Designing a minibinder against flagellar FliJ

The target is the flagellar FliJ protein of Jiulongibacter sediminis: MRKINQTKRLINTAKVLRDRKSELEQAQNEVEYFLDVLNDLKTKTIGDSQKSLKVARFVQEFHHFQRLIKRLLQEDNDLHHDIAEDAQEKAMVDTETFGDVRYFKSEMKDFEKNYKEYKYKFRTFVADFDYLSDKVA

The starting design is a 94-residue minibinder: RRRRRLSESEREELARELEEAFEDLERRFERYKEDSDDDDDDDDEELEELLEEVIEALLFFIIHGVDVEDDEEFNRLYDRFWELYEEMVERMDR

Predicted structure:
Amino acid sequence: MRKINQTKRLINTAKVLRDRKSELEQAQNEVEYFLDVLNDLKTKTIGDSQKSLKVARFVQEFHHFQRLIKRLLQEDNDLHHDIAEDAQEKAMVDTETFGDVRYFKSEMKDFEKNYKEYKYKFRTFVADFDYLSDKVA
Amino acid sequence: RRRRRLSESEREELARELEEAFEDLERRFERYKEDSDDDDDDDDEELEELLEEVIEALLFFIIHGVDVEDDEEFNRLYDRFWELYEEMVERMDR
Repeated sequence: MRKINQTKRLINTAKVLRDRKSELEQAQNEVEYFLDVLNDLKTKTIGDSQKSLKVARFVQEFHHFQRLIKRLLQEDNDLHHDIAEDAQEKAMVDTETFGDVRYFKSEMKDFEKNYKEYKYKFRTFVADFDYLSDKVA
Repeated sequence: RRRRRLSESEREELARELEEAFEDLERRFERYKEDSDDDDDDDDEELEELLEEVIEALLFFIIHGVDVEDDEEFNRLYDRFWELYEEMVERMDR
């Protein structure tokens, strides 16, 4: 294998990790914001048991996402260290590192799909809640 | 502490050096593009040399990325080198 091709693989692998880390950090910030919104909604839904139960369910699920994002961020950081060591010692990606990144990409694909679907569900709930709240006046 | 962290002033100085390197590489790549459009053929070796220099910069970011991961200026500079890298790779595939 040519040196340039080995180094290109290393660079491209590092880019995948960097892009996914940025995506996870954005998701982490989004979840924190959503939990803040839900905290406000807890107060505003006192006396409406159906809405209070939905708020509690969203809080529970976003805490699950928060834990998952934290685990994926740690995995990304660990793989980034492996790539940095490969770059410094070998100028090429180790086979085990490449396999671990491929698995991580699969985990990220599942996360992206599930998180996107759940965000849509949450945003729909908030929009519907605000619409009803405006009509009470 | 296994790896020494860069001080704020060390990070600022390094960012300036990397930006100067980027600007030099960008100028040389633009000149290369102008020359190869005129001649057509055997400029792959010149492009490969430019690509190797961009790769060296990207390797630096990979090796030291943990030390500067929160620094917005380093992240933007890494993105600029990456964009230059992608353009060079696309031109090689012509």

The site is a helical surface where the target's nonpolar L10, I11, A14, I83 and A87 lie near its positively charged K15, R18 and K21. The binder meets it with helices 2 and 3 and the loop between them. All structures and binding outcomes here are predictions, with no experiments behind them. Each step mutates the best design so far and is compared with it.

1. Is binding diminished in the V66F variant? Result: no, predicted binding is undiminished. On binder helix 2, valine rests against target H81, and the larger ring also reaches N77. The added reach brings no clear gain, so valine stays.

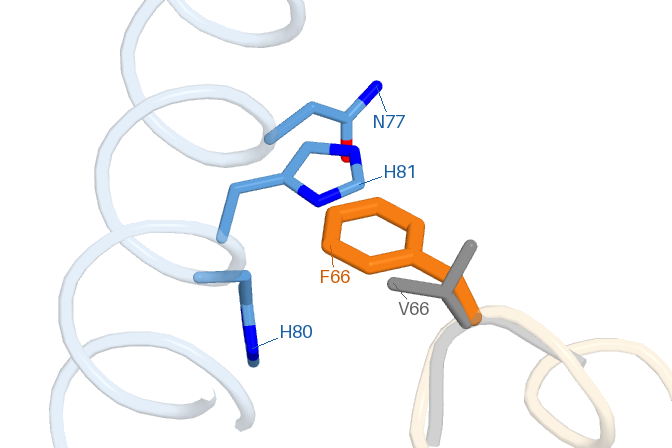
V66F near target N77, H80 and H81, with the old side chain gray, the new one orange and target residues blue. The close-ups each come from a single predicted structure, whose polar contacts are dashed; some don't hold up in repeat predictions, and the text doesn't count them.

2. What's the binding verdict on E69D? Result: indifferent, with no real change predicted. Aspartate is shorter than glutamate, but either acid in this binder loop forms a salt bridge with target K21. Glutamate stays.

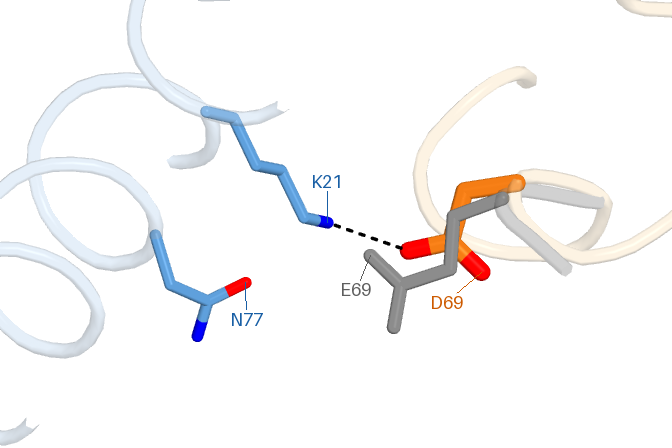
E69D beside target K21 and N77.

3. Does W82Y bind better or worse? Result: better; predicted binding improves. Both rings on binder helix 3 lie against target I11 and K15, while binder I62 loses touch with target L10. The smaller ring may fit more comfortably, though the contacts don't explain the gain. W82Y is carried forward.

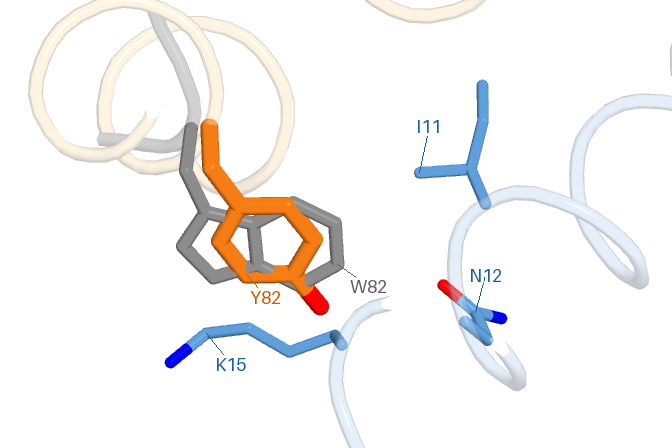
W82Y with target I11, N12 and K15.

4. Is binding diminished by Y78W and Y85E together? Result: yes, predicted binding is diminished. On binder helix 3, Y78 leans on target R18, while Y85 covers target K8 and I11 and hydrogen-bonds to N12. The variant has no reliable placement, and either the bulkier tryptophan or the lost ring could be responsible. Both are dropped.

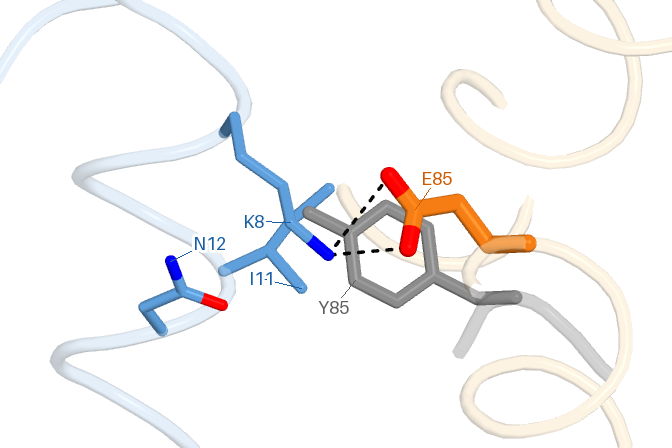
Y85E with target K8, I11 and N12.

5. What's the verdict on I62K? Result: strongly unfavorable, with much weaker binding predicted. Isoleucine on binder helix 2 nestles among target I11, A14 and I83. Burying a charge among such nonpolar groups is probably costly, and the variant cannot be docked with confidence. Isoleucine stays.

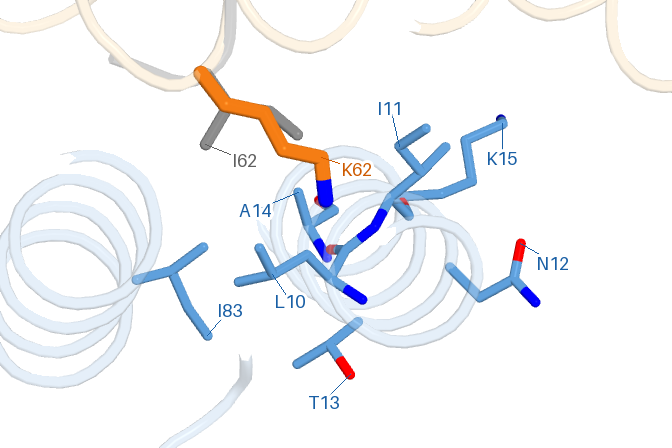
I62K, laid onto the earlier design's pose, near target L10, I11, A14 and I83.

6. Does I62Y bind better or worse? Result: far worse; predicted binding drops sharply. Again no dependable pose emerges. Tyrosine is uncharged but bulky and carries a polar hydroxyl, so the two substitutions suggest that this pocket suits a compact, nonpolar side chain. Isoleucine stays.

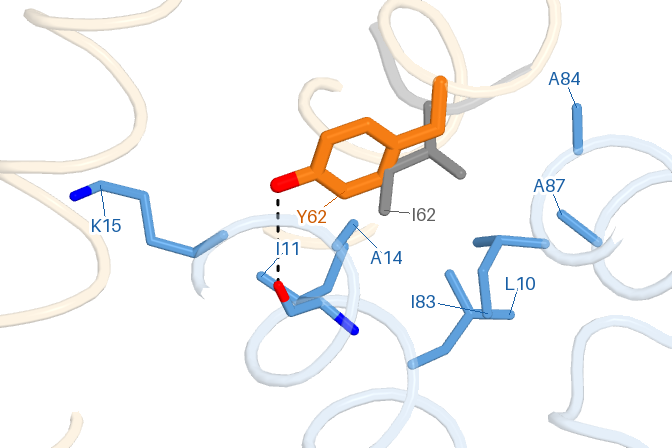
I62Y near target L10, I11, A14 and I83.

7. Is binding diminished in the Y78D variant? Result: yes, it is predicted to weaken. An acid might seem a natural partner for target R18, but the pose becomes uncertain. The binder's ring probably offers the arginine a broad surface that short aspartate cannot. Tyrosine stays.

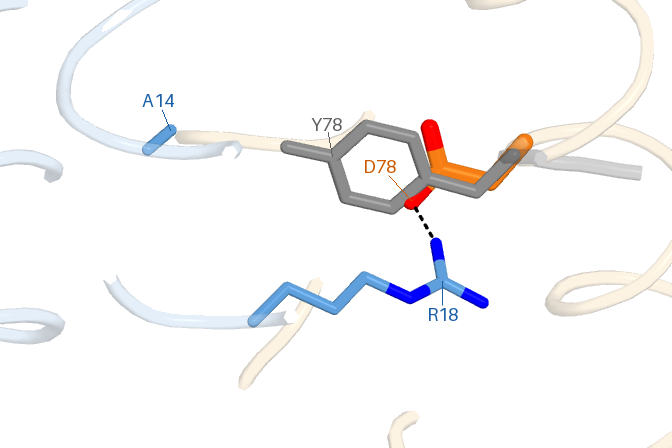
Y78D beside target A14 and R18.

8. What's the verdict on Y85A? Result: strongly unfavorable, with much weaker binding expected. Alanine lacks both the ring that covers target K8 and I11 and the hydroxyl that bonds to N12, and no convincing pose remains. This step cannot say which loss matters more. Tyrosine stays.

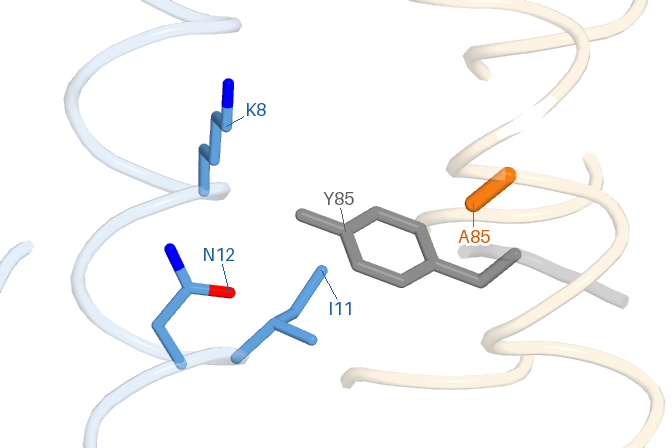
Y85A with target K8, I11 and N12.

9. Does R2K bind better or worse? Result: neither; predicted binding is about the same. Near the binder's N-terminus, neither basic residue holds a lasting contact with the target. Binder I62 regains target L10 without evident benefit, and arginine stays.

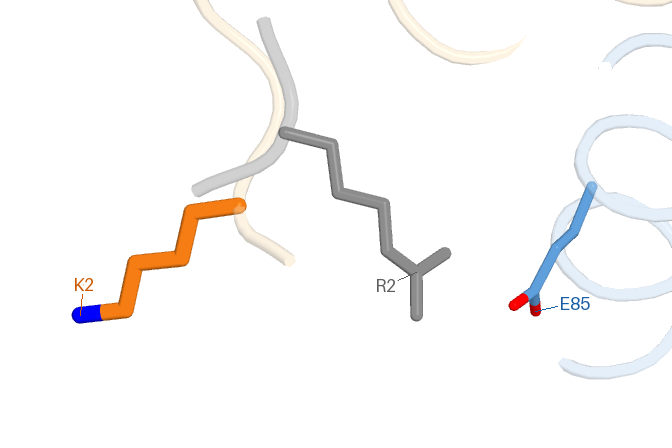
R2K with target E85.

10. Is binding diminished by R3L, I55Q and Y82W together? Result: yes, predicted binding is diminished. Binder position 3 loses a faint contact with target Q88. On helix 2, Q55 keeps isoleucine's contacts with target T7 and I11 and adds I4, including a hydrogen bond to its backbone. W82 still meets target I11 and K15, but it undoes step 3, which could account for the drop. None is kept.

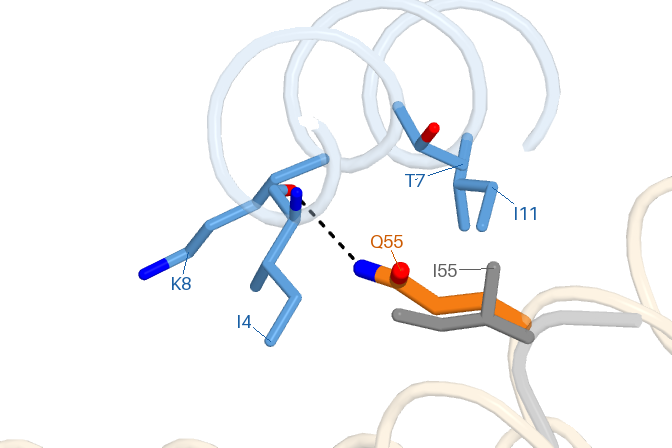
I55Q with target I4, T7, K8 and I11.

11. What's the verdict on R2Y, L59V and I63V? Result: indifferent, with little change predicted. Binder position 2 stays clear of the target. On helix 2, V59 only brushes target T7, L10 and A87, where leucine rests against T7, and V63 keeps isoleucine's contacts with target A87 and Q88. Smaller side chains seem tolerated here, but none is adopted.

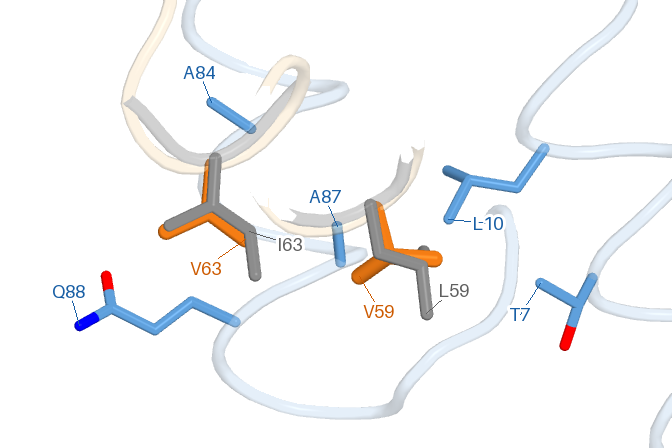
L59V and I63V with target T7, L10, A84, A87 and Q88.

12. Does G65Y bind better or worse? Result: better; predicted binding improves. Glycine on binder helix 2 makes no lasting contact, whereas tyrosine reaches target R18 and H80. Binder I62 regains target L10, though binder N75 loses its backbone hydrogen bond to R18. The ring probably fills unused space, and replacing glycine may also steady the helix. G65Y is carried forward.

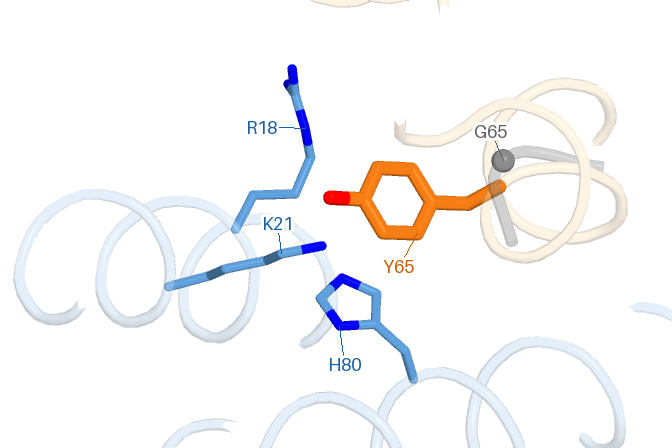
G65Y with target R18, K21 and H80.

13. Is binding diminished by D24R, V66F and Y85F together? Result: no, predicted binding is enhanced. Position 24, on binder helix 1, stays off the interface. F66 adds target N77 to valine's H80 and H81, although this mutation alone made little difference in step 1. F85 still covers target K8 and I11, while binder Y82 takes over the hydrogen bond to N12, suggesting that position 85 needs its ring more than its hydroxyl. No single mutation can be credited, and all three are kept.

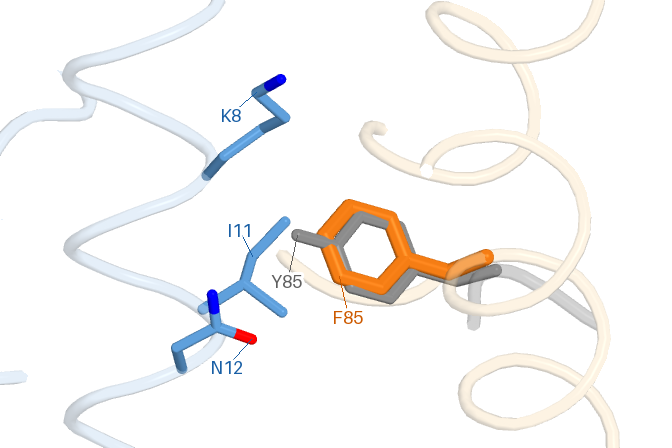
Y85F with target K8, I11 and N12.

14. What's the verdict on Y78F with D79E? Result: favorable, with stronger binding predicted. On binder helix 3, F78 keeps tyrosine's contact with target R18 and adds K15. The longer acid at 79 moves its salt bridge from target R18 to K15, although it also approaches the like charge of target D19. Closer engagement of K15 may explain the gain, but the two effects cannot be separated. Both are kept.

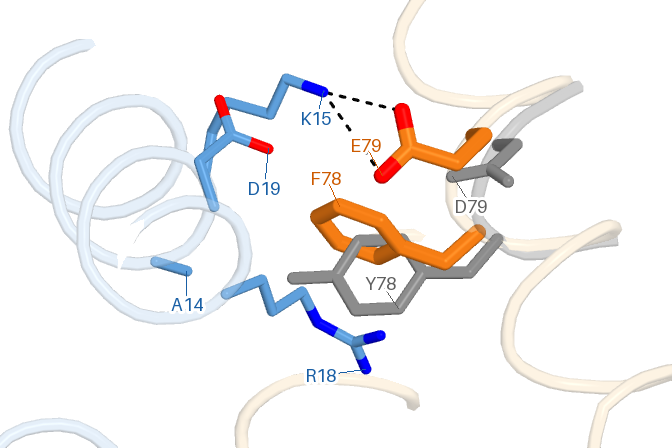
Y78F and D79E with target A14, K15, R18 and D19.

15. Does the variant with I55M and I63T bind better or worse? Result: neither; predicted binding is about the same. On binder helix 2, methionine extends from target I11 to I4 and T7, while threonine keeps target Q88 but loses A87. A gain could be masking a loss, or both could be neutral. Neither is kept.

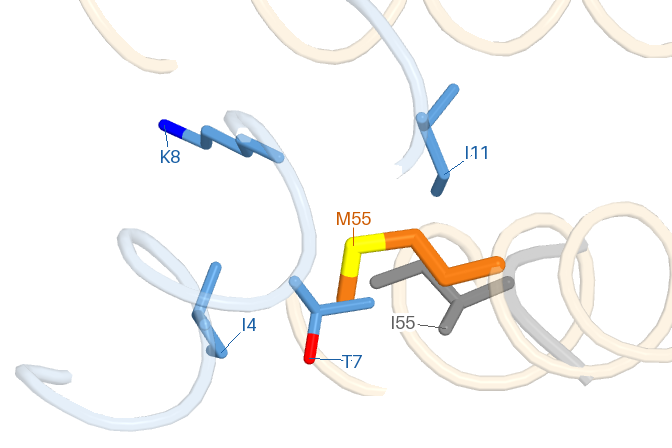
I55M with target I4, T7, K8 and I11.

16. Is binding diminished in the L59F variant? Result: yes, it is computed to be weaker. The binder's leucine only grazes target T7, L10 and A87, whereas phenylalanine presses against them and also I11 and A91. Meanwhile binder I62 loses target L10. The ring may crowd the interface, so more contact need not help. Leucine stays.

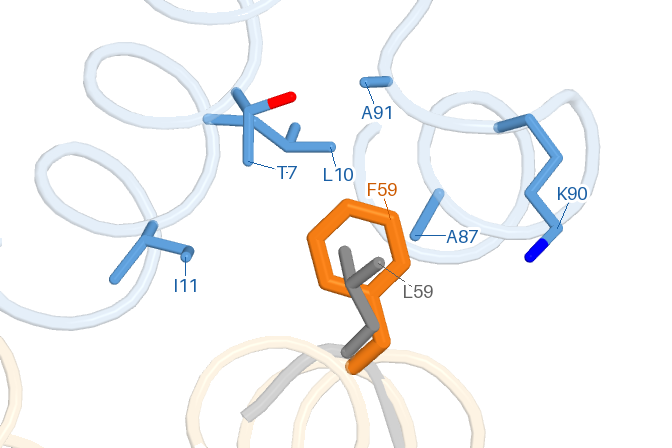
L59F with target T7, L10, I11, A87, K90 and A91.

17. What's the verdict on I63T alone? Result: indifferent, with no real change expected. The binder's isoleucine rests on target A87 and Q88, while the smaller, more polar threonine just skims these and A84. Close packing here seems to matter little. Isoleucine stays.

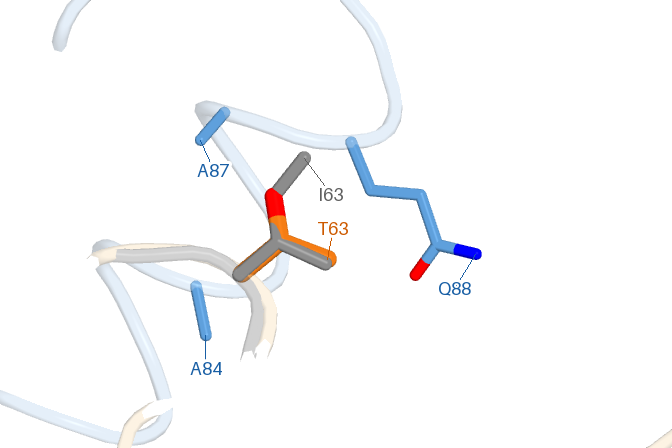
I63T with target A84, A87 and Q88.

18. Does I55M alone bind better or worse? Result: neither; predicted binding is about the same. Methionine again adds target I4 and T7 to I11, and binder L59 settles against target T7 and L10. Both mutations from step 15 therefore appear neutral separately. Isoleucine stays.

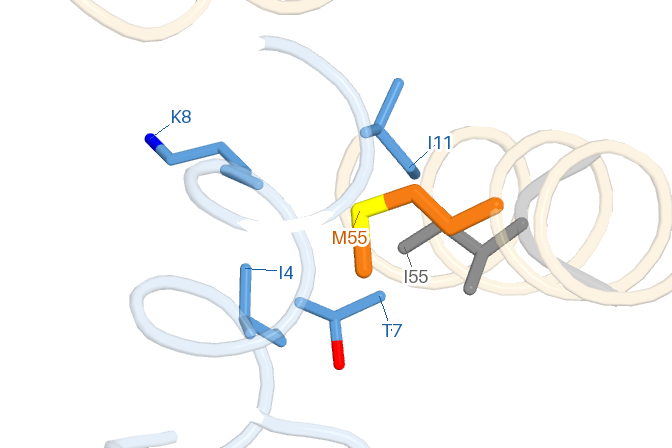
I55M beside target I4, T7, K8 and I11.

The best design overall comes from step 14 and carries D24R, G65Y, V66F, Y78F, D79E, W82Y and Y85F. It has a confidently modelled interface and is predicted to bind far better than the start.

Its sequence is: RRRRRLSESEREELARELEEAFERLERRFERYKEDSDDDDDDDDEELEELLEEVIEALLFFIIHYFDVEDDEEFNRLFERFYELFEEMVERMDR

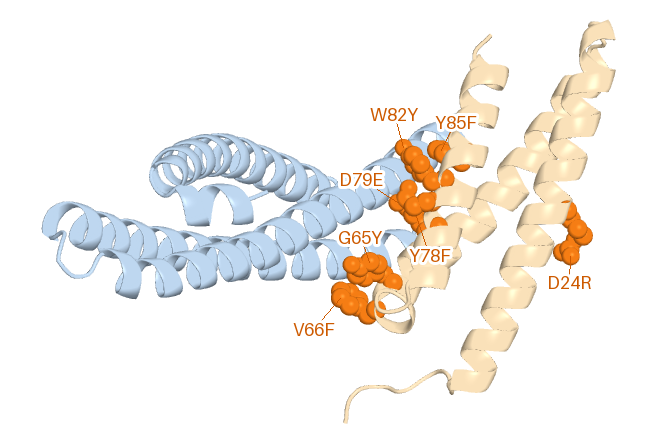
The final complex, with the target pale blue, the binder pale orange and side chains that differ from the start as orange spheres.

What does this target want from a binder? The predictions favor a compact nonpolar residue at binder position 62, in the pocket formed by target L10, I11, A14, I83 and A87, with binder I55 and L58 also covering I11. They favor aromatic rings around this core: binder Y65 against target R18 and H80, F78 against K15 and R18, Y82 against I11 and K15, and F85 against K8 and I11. The favored design also pairs binder acids E69, E79 and D93 with target K21, K15 and K8 respectively, though only position 69 is varied alone, and it accepts either acid.

Binder positions 55, 63 and 66 tolerate some variety. The predictions argue against lysine or tyrosine at 62, phenylalanine at 59, tryptophan in place of tyrosine at 82, and trading the ring at 78 or 85 for a small side chain.